The target was a 4-hydroxybenzoyl-CoA thioesterase from Campylobacterales. Its binding site lay across several β-strands and adjoining loops, where hydrophobic side chains sat among charged ones. The binder was a 119-residue nanobody. Every structure and binding outcome here was computed, not measured.

Target sequence: MLKRRYEFRAEFFDADPMGIMWHGNHVKYLEMARCRLFDELDFNYIKMKNNGFALPIVKIDIKYINPIHFNDDFIVEISLLDCDITLKFCYIILSKDGIKISKASTTQVAVTLDNQTLYSIPNELKTAILKAKSL

Starting nanobody: EVQLLESGGGLVQPGGSLRLSCAASGRTLSEYNMAWFRQAPGKERELVSEINVFDYALYADSVKGRFTISRDNSKNTLYLQMNSLKPEDTAVYYCNAERVLLRGSENYWGQGTLVTVSS

A model of the two together, with the target as the first chain:
């Protein structure tokens, strides 16, 4: 089971004129959390490219519950749902006090650098994930 | 303040099934990440399964496909359906409720229920 929590603060550029995070920036923080996770695995998107594959997003689902305001601290909890045929994560965004902000999931598929879909997630990434689960 | 009480443990033959329950009082389960942990004799307590505040479920690799976590908010109860039980599943099973906070969390634990898988 692979789960990580990352802390963020809503920045000036994240918010609309009312001081509320624009809904599209929730997706940005999903990406930032996922990138931090891959860095902890020592297998980020640059290393994936150097290993001959990429992981485009093919599906995002998101539901907005409560707003985030400029200068709020918040938490993104990212969890691995599946890494066999596709790479699936779920995310919960919580306020500093544990209030539900939003929920999301992403699905990525592995492709070669010439955009041919692979039948499954490459073993190099599965190995990095297994090492993180054992720590 | 959340109080958790596990039930449903017992003796079962390999290949059998059990359903564990965790009744919560004090606060609603919907505010918490809920989990089942287990501890076998002489081993560290390990995470078996969790279900977050948005009902996303996660499983340890050793139980995936055999165990199902769920909750019923109307009964304020967490469940663990355990199928195809193996001797390796023998442990005390604990219910956990977690509220995630900045730089930490609040955790509440039940007293545990014993599951024994043996012929």

Residues were numbered sequentially along each chain, not by an antibody scheme. Initially, the binder's CDR2 covered the surface around target Cys90 and Ile92, while CDR3 ran along the target loop from Lys96 to Gly98. Each mutant was compared with the parent sequence, the best design at that point.

## Mutant 1: Val53Ala

With Val53Ala engineered into CDR2, the binder was predicted to be a far looser partner. Val53 had packed against target Lys100 and hydrogen-bonded to it through the backbone. Alanine could in principle keep that bond, so lost packing was the likelier cause, but the mutant gave no reliable complex to inspect.

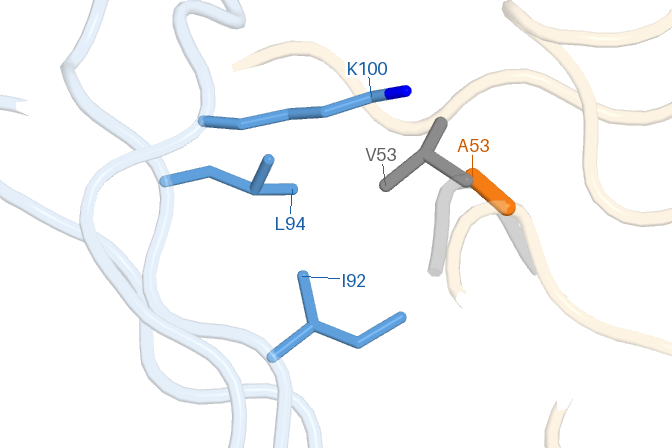
Val53Ala, with the old side chain in gray, the new one in orange, and target Ile92, Leu94 and Lys100 in blue. In every panel, a dashed line is a polar contact in that particular model; the description keeps to bonds found in a majority of the models.

## Mutant 2: Glu31Asn

I called Glu31Asn, in CDR1, a predicted winner, and it entered the parent sequence. Glutamate had made no steady target contact, and asparagine only grazed target Gly98, Ile99 and Lys100. Such faint contacts did little to explain the gain.

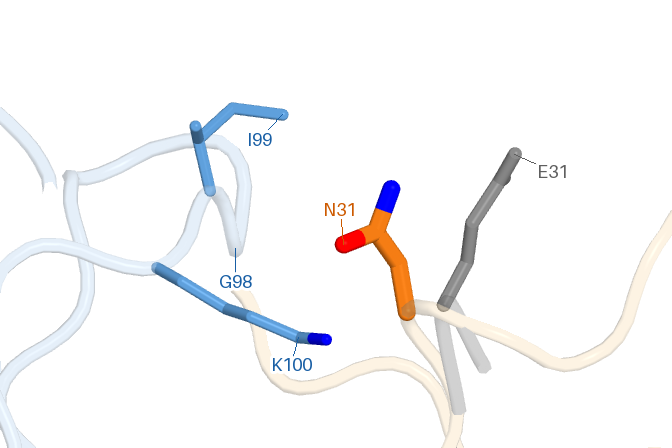
Glu31Asn beside target Gly98, Ile99 and Lys100.

## Mutant 3: Phe54Leu and Tyr56Phe

These CDR2 substitutions appeared highly detrimental to predicted binding. Phe54 had lain against target Ile65, Ile92, Lys100, Ser102 and Lys103, while Tyr56 had touched target Cys90 and hydrogen-bonded to the Ala104 backbone. The mutant could not be placed with confidence. It lacked both an aromatic ring and a hydroxyl, and either loss could have mattered.

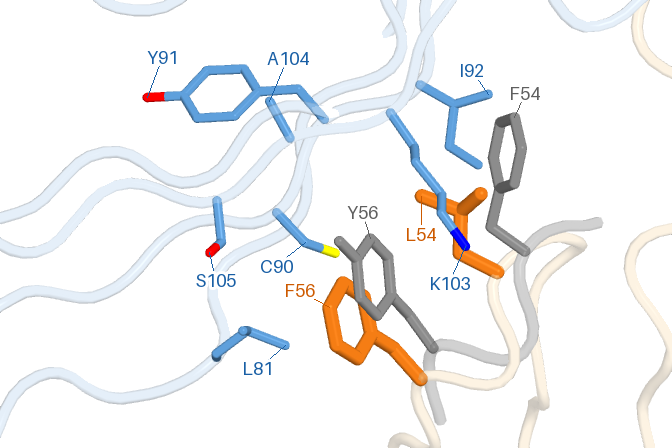
Phe54Leu and Tyr56Phe near target Cys90, Ile92, Lys103 and Ala104.

## Mutant 4: Phe54Ile and Glu98Gln

Adding Phe54Ile in CDR2 and Glu98Gln in CDR3 made a much looser predicted partner, with no dependable binding geometry. Isoleucine replaced the flat ring beside target Ile92 with a branched chain. Glutamine removed the charge that had paired with target Arg5, although that charge had also sat near target Glu77. The two effects could not be separated.

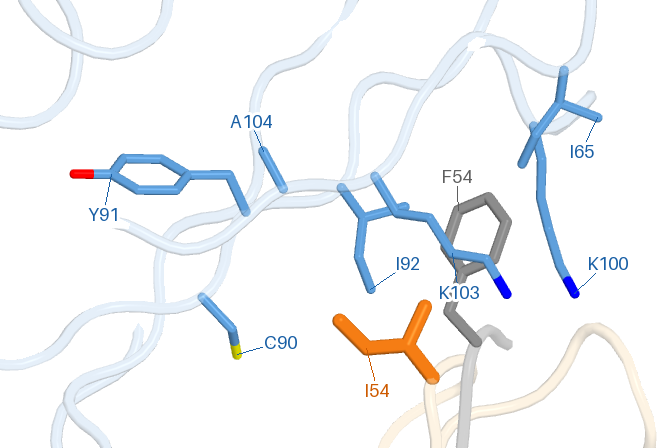
Phe54Ile among target Ile65, Ile92, Lys100 and Lys103.

## Mutant 5: Asn33Gln and Leu102Tyr

I judged Asn33Gln with Leu102Tyr a loser for modelled binding. In CDR1, the longer amide traded a hydrogen bond to target Glu77 for bonds to target Lys3 and Arg5. In CDR3, tyrosine kept leucine's contacts with target Glu7, Asp73 and Lys96 and added Ile75. Binder Glu98 also no longer sat close to target Glu77, so the contacts offered no clear reason for the decline.

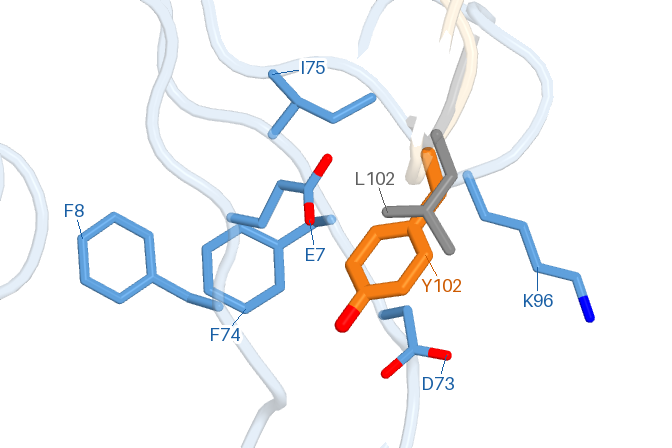
Leu102Tyr beside target Glu7, Asp73, Ile75 and Lys96.

## Mutant 6: Asn52Ile and Val100Trp

This pair appeared severely detrimental to computed binding, and no convincing complex emerged. Asn52 in CDR2 had rested on target Ile92. Val100 in CDR3 had nestled among target Arg5, Ile75 and Leu94, its backbone bonded to that of target Gly98. Tryptophan may have been too bulky there, though Asn52Ile could have contributed.

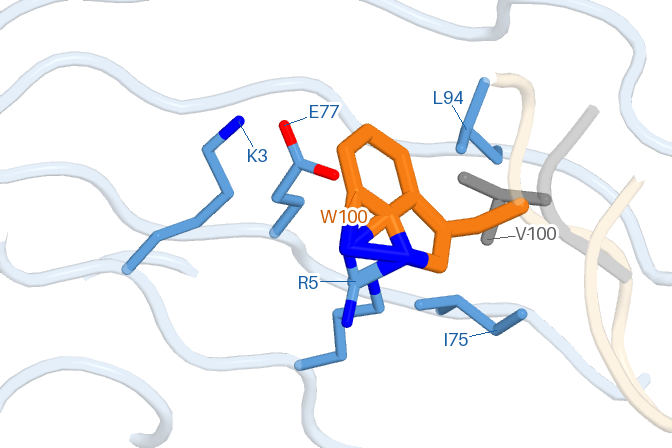
Val100Trp near target Arg5, Ile75, Glu77 and Leu94.

## Mutant 7: Phe54Gly and Arg103Gly

With Phe54Gly in CDR2 and Arg103Gly in CDR3, the binder became a far tighter predicted partner, and both were carried forward. Gly54 gave up the ring's packing but made a backbone hydrogen bond to target Lys103. Binder Gly103 kept arginine's backbone bond to target Glu7.

Elsewhere, binder Asn31 gained packing on target Ile99 and a bond to the Lys100 backbone. Binder Val53 lost its bond to target Lys100, and binder Glu50 lost packing on target Lys3 and neared Glu77. Glycine's flexibility may have let the loops settle better, but neither substitution was tested alone.

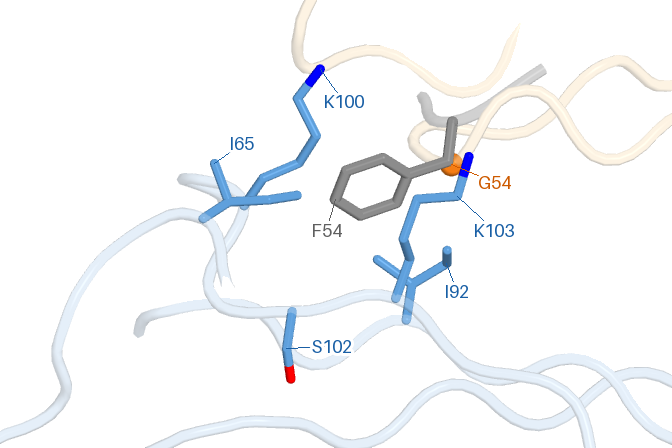
Phe54Gly with target Ile65, Ile92, Lys100 and Lys103.

## Mutant 8: Val100Leu and Gly103Leu

I called these CDR3 substitutions a heavy loser in the prediction. Leu100 still touched target Arg5 and Leu94, but exchanged Ile75 for Glu77 and lost the backbone bond to Gly98. Leu103 lost the bond to target Glu7, and binder Asn31 lost its contacts too. The larger side chains may have displaced the loop backbone.

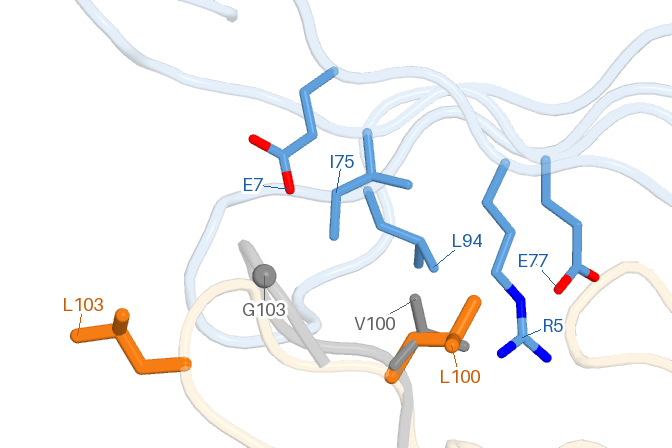
Val100Leu and Gly103Leu near target Arg5, Glu7, Ile75 and Leu94.

## Mutant 9: Tyr59Phe

Tyr59Phe appeared inconsequential for predicted binding and was not kept. Either ring at this CDR2 position merely brushed target Met1, suggesting that the hydroxyl did little at the interface.

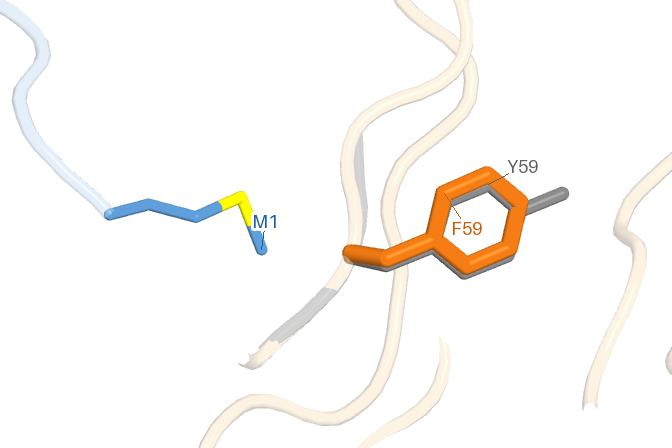
Tyr59Phe beside target Met1.

## Mutant 10: Glu50Gln and Asn52Lys

Engineering Glu50Gln and Asn52Lys into CDR2 gave a far looser predicted partner whose placement was uncertain. Glu50 had formed a salt bridge with target Lys3, which neutral glutamine could not reproduce. Lysine put a long, charged chain where Asn52 had met hydrophobic target Ile92. Either change was plausibly costly.

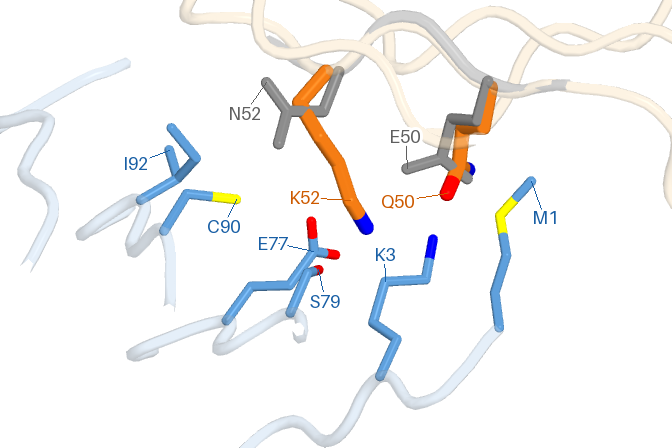
Glu50Gln and Asn52Lys, laid onto the parent's pose, near target Lys3, Glu77 and Ile92.

## Mutant 11: Tyr56Gly

I rated Tyr56Gly a loser for computed binding. In the parent sequence, this CDR2 tyrosine lay against target Cys90, Ile92, Lys103 and Ser105 and hydrogen-bonded to the Ala104 backbone. Glycine held no lasting contact, so this single substitution suggested that the side chain helped anchor the loop.

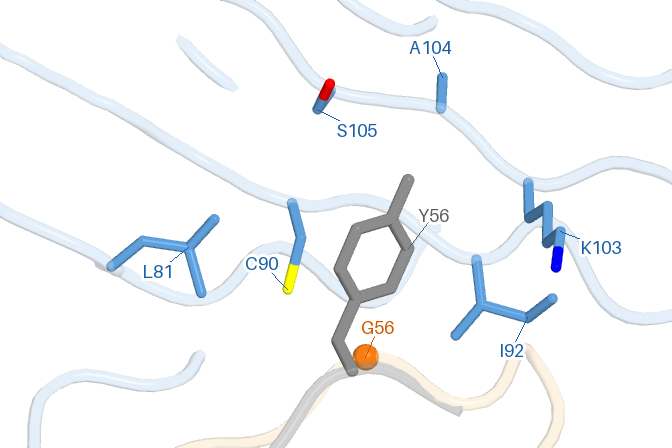
Tyr56Gly with target Cys90, Ile92, Lys103, Ala104 and Ser105.

## Mutant 12: Asn31Trp and Gly103His

Together, Asn31Trp and Gly103His appeared neutral for modelled binding, and the parent sequence stayed. In CDR1, Trp31 only skimmed target Ile99, and the bonds from binder positions 30 and 31 to target Lys100 disappeared. In CDR3, His103 kept the backbone bond to target Glu7 and added packing and a side-chain bond to it. Gains and losses may have cancelled.

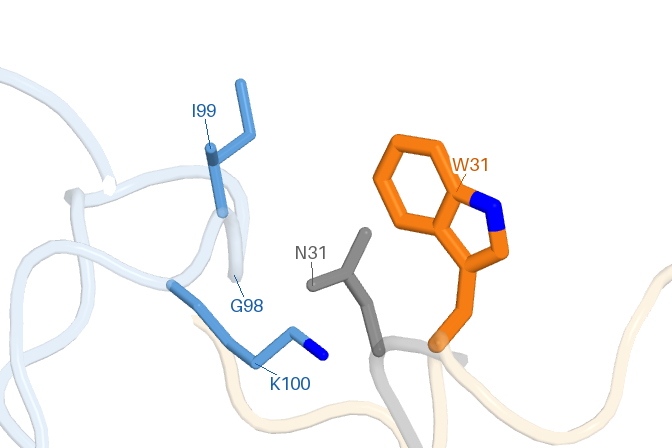
Asn31Trp beside target Gly98, Ile99 and Lys100.

## Mutant 13: Gly54Ala and Tyr56Phe

With Gly54Ala and Tyr56Phe in CDR2, the binder was expected to be a looser partner. Ala54 touched target Ile92 and Lys103 but lost the backbone bond to the latter. Phe56 gained target Leu81 while losing Ile92, Lys103 and the bond to Ala104. Binder Asn31 also lost its bond to target Lys100. The new packing apparently did not repay these losses.

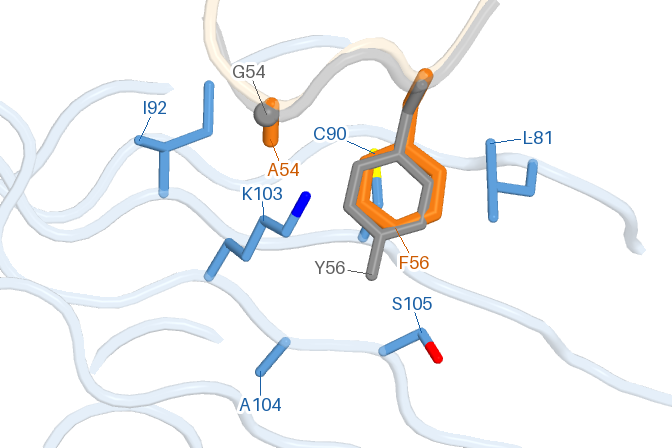
Gly54Ala and Tyr56Phe near target Leu81, Ile92, Lys103 and Ala104.

## Mutant 14: Val53Gln and Glu98Gln

I called Val53Gln with Glu98Gln a predicted loser by a wide margin. Gln53 in CDR2 left target Ile92 for Leu94 and a bond to the Gly98 backbone. Gln98 in CDR3 escaped the like charge of target Glu77, but replaced salt bridges to target Lys3 and Arg5 with a hydrogen bond to Arg5. Binder Asn31 and Tyr56 also lost contacts. Both mutants carrying Glu98Gln fared badly, hinting that the charge mattered, though neither isolated it.

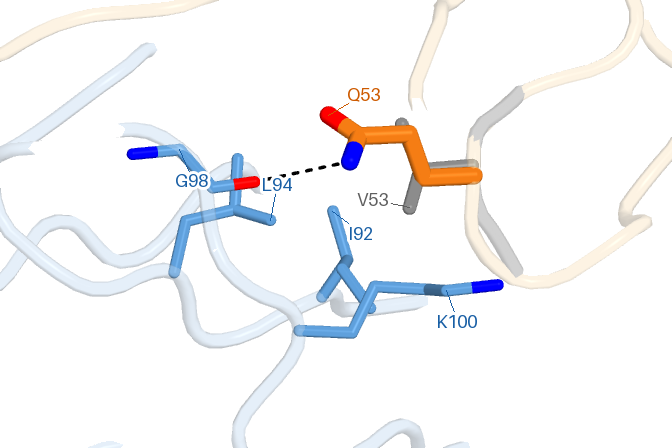
Val53Gln among target Ile92, Leu94, Gly98 and Lys100.

## Mutant 15: Gly54Tyr and Arg99Trp

This pair appeared strongly detrimental to predicted binding, leaving no trustworthy arrangement of the complex. Gly54 in CDR2 had bonded through its backbone to target Lys103, and Arg99 in CDR3 had bonded to the backbone of target Asp97. Large rings could have disrupted either contact.

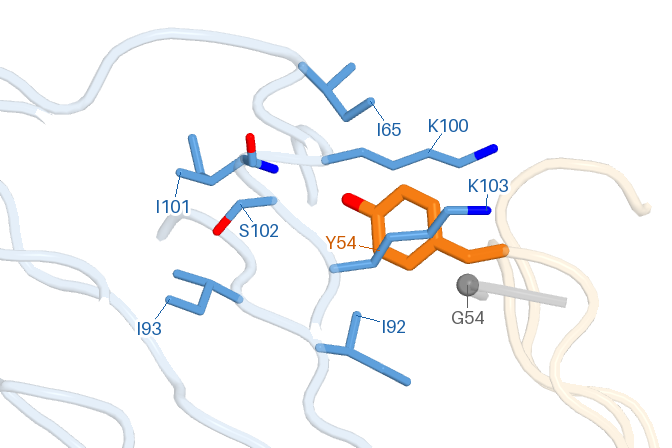
Gly54Tyr near target Ile65, Ile92, Lys100 and Lys103.

## Mutant 16: Asn52Met and Leu102Ile

Introducing Asn52Met and Leu102Ile made a much looser partner in the model. Met52 in CDR2 met target Ser79 and Cys90 instead of Ile92, and binder Tyr56 lost its packing on target Ile92 and Lys103. Ile102 in CDR3 added target Ile75 but lost the backbone pairing with Lys96. Methionine may have crowded its neighbor, or isoleucine's branching may have strained the backbone.

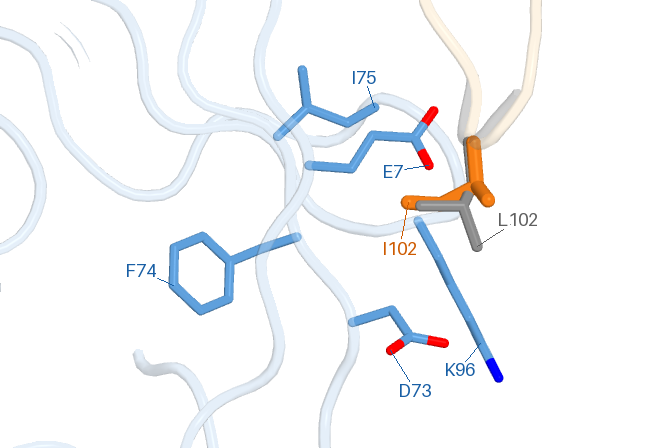
Leu102Ile beside target Glu7, Asp73, Ile75 and Lys96.

## Mutant 17: Tyr56Trp and Leu58Phe

I judged these CDR2 substitutions a winner for predicted binding, and both were kept. Trp56 retained target Cys90, Ile92 and Lys103 and added packing on Leu81 and Ala104, giving up Ser105 and tyrosine's hydrogen bond. Phe58 retained target Met1 and Ser79 and also reached Leu81. Broader hydrophobic coverage by the pair probably outweighed the losses, which included a salt bridge from binder Asp61 to target Lys133.

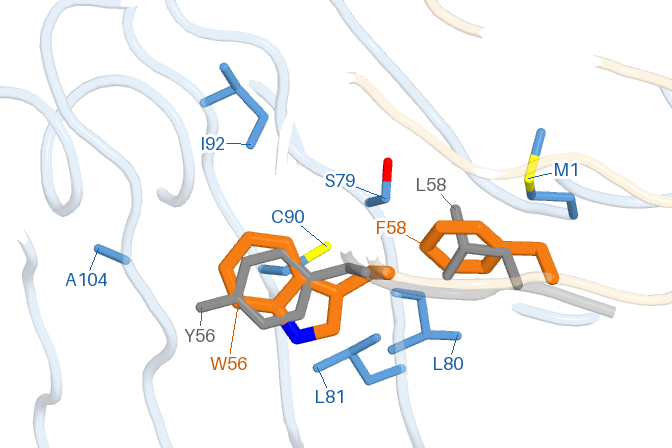
Tyr56Trp and Leu58Phe with target Met1, Ser79, Leu81, Cys90 and Ile92.

## The resulting design

The best design carried Glu31Asn, Phe54Gly, Tyr56Trp, Leu58Phe and Arg103Gly, and was predicted to bind far better than the starting nanobody.

Final sequence: EVQLLESGGGLVQPGGSLRLSCAASGRTLSNYNMAWFRQAPGKERELVSEINVGDWAFYADSVKGRFTISRDNSKNTLYLQMNSLKPEDTAVYYCNAERVLLGGSENYWGQGTLVTVSS

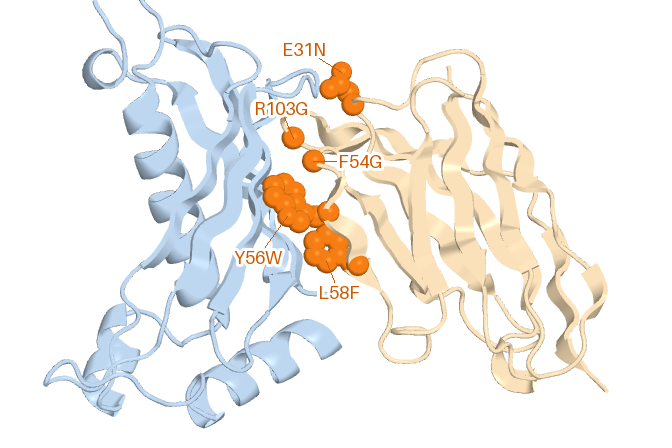
The final complex, with the target in pale blue, the binder in pale orange and the substituted side chains as orange spheres.

## What the predictions favored

In CDR2, the predictions favored large aromatics at binder positions 56 and 58, covering the patch around target Leu81, Cys90 and Ile92. Beside them they favored compact residues: Asn52, Val53 and a glycine at 54 whose backbone reached target Lys103. In CDR1, the short amides Asn31 and Asn33 supplied hydrogen bonds to target Lys100 and Glu77.

In CDR3, Val100 and Leu102 combined hydrophobic packing with backbone pairing to target Gly98 and Lys96, and Arg99 bonded to target Asp97. Acidic side chains at binder positions 50 and 98 matched target Lys3 and Arg5, despite nearby Glu77. Binder position 103 needed no side chain to reach target Glu7, and position 59 did without its hydroxyl.

The clearest changes to avoid were trimming binder Val53 or removing the ring at 56. Paired substitutions also argued, less directly, against neutralizing the two glutamates or enlarging binder positions 52, 54 and 100. Across these mutants, added packing seldom made up for a lost hydrogen bond from the binder's backbone.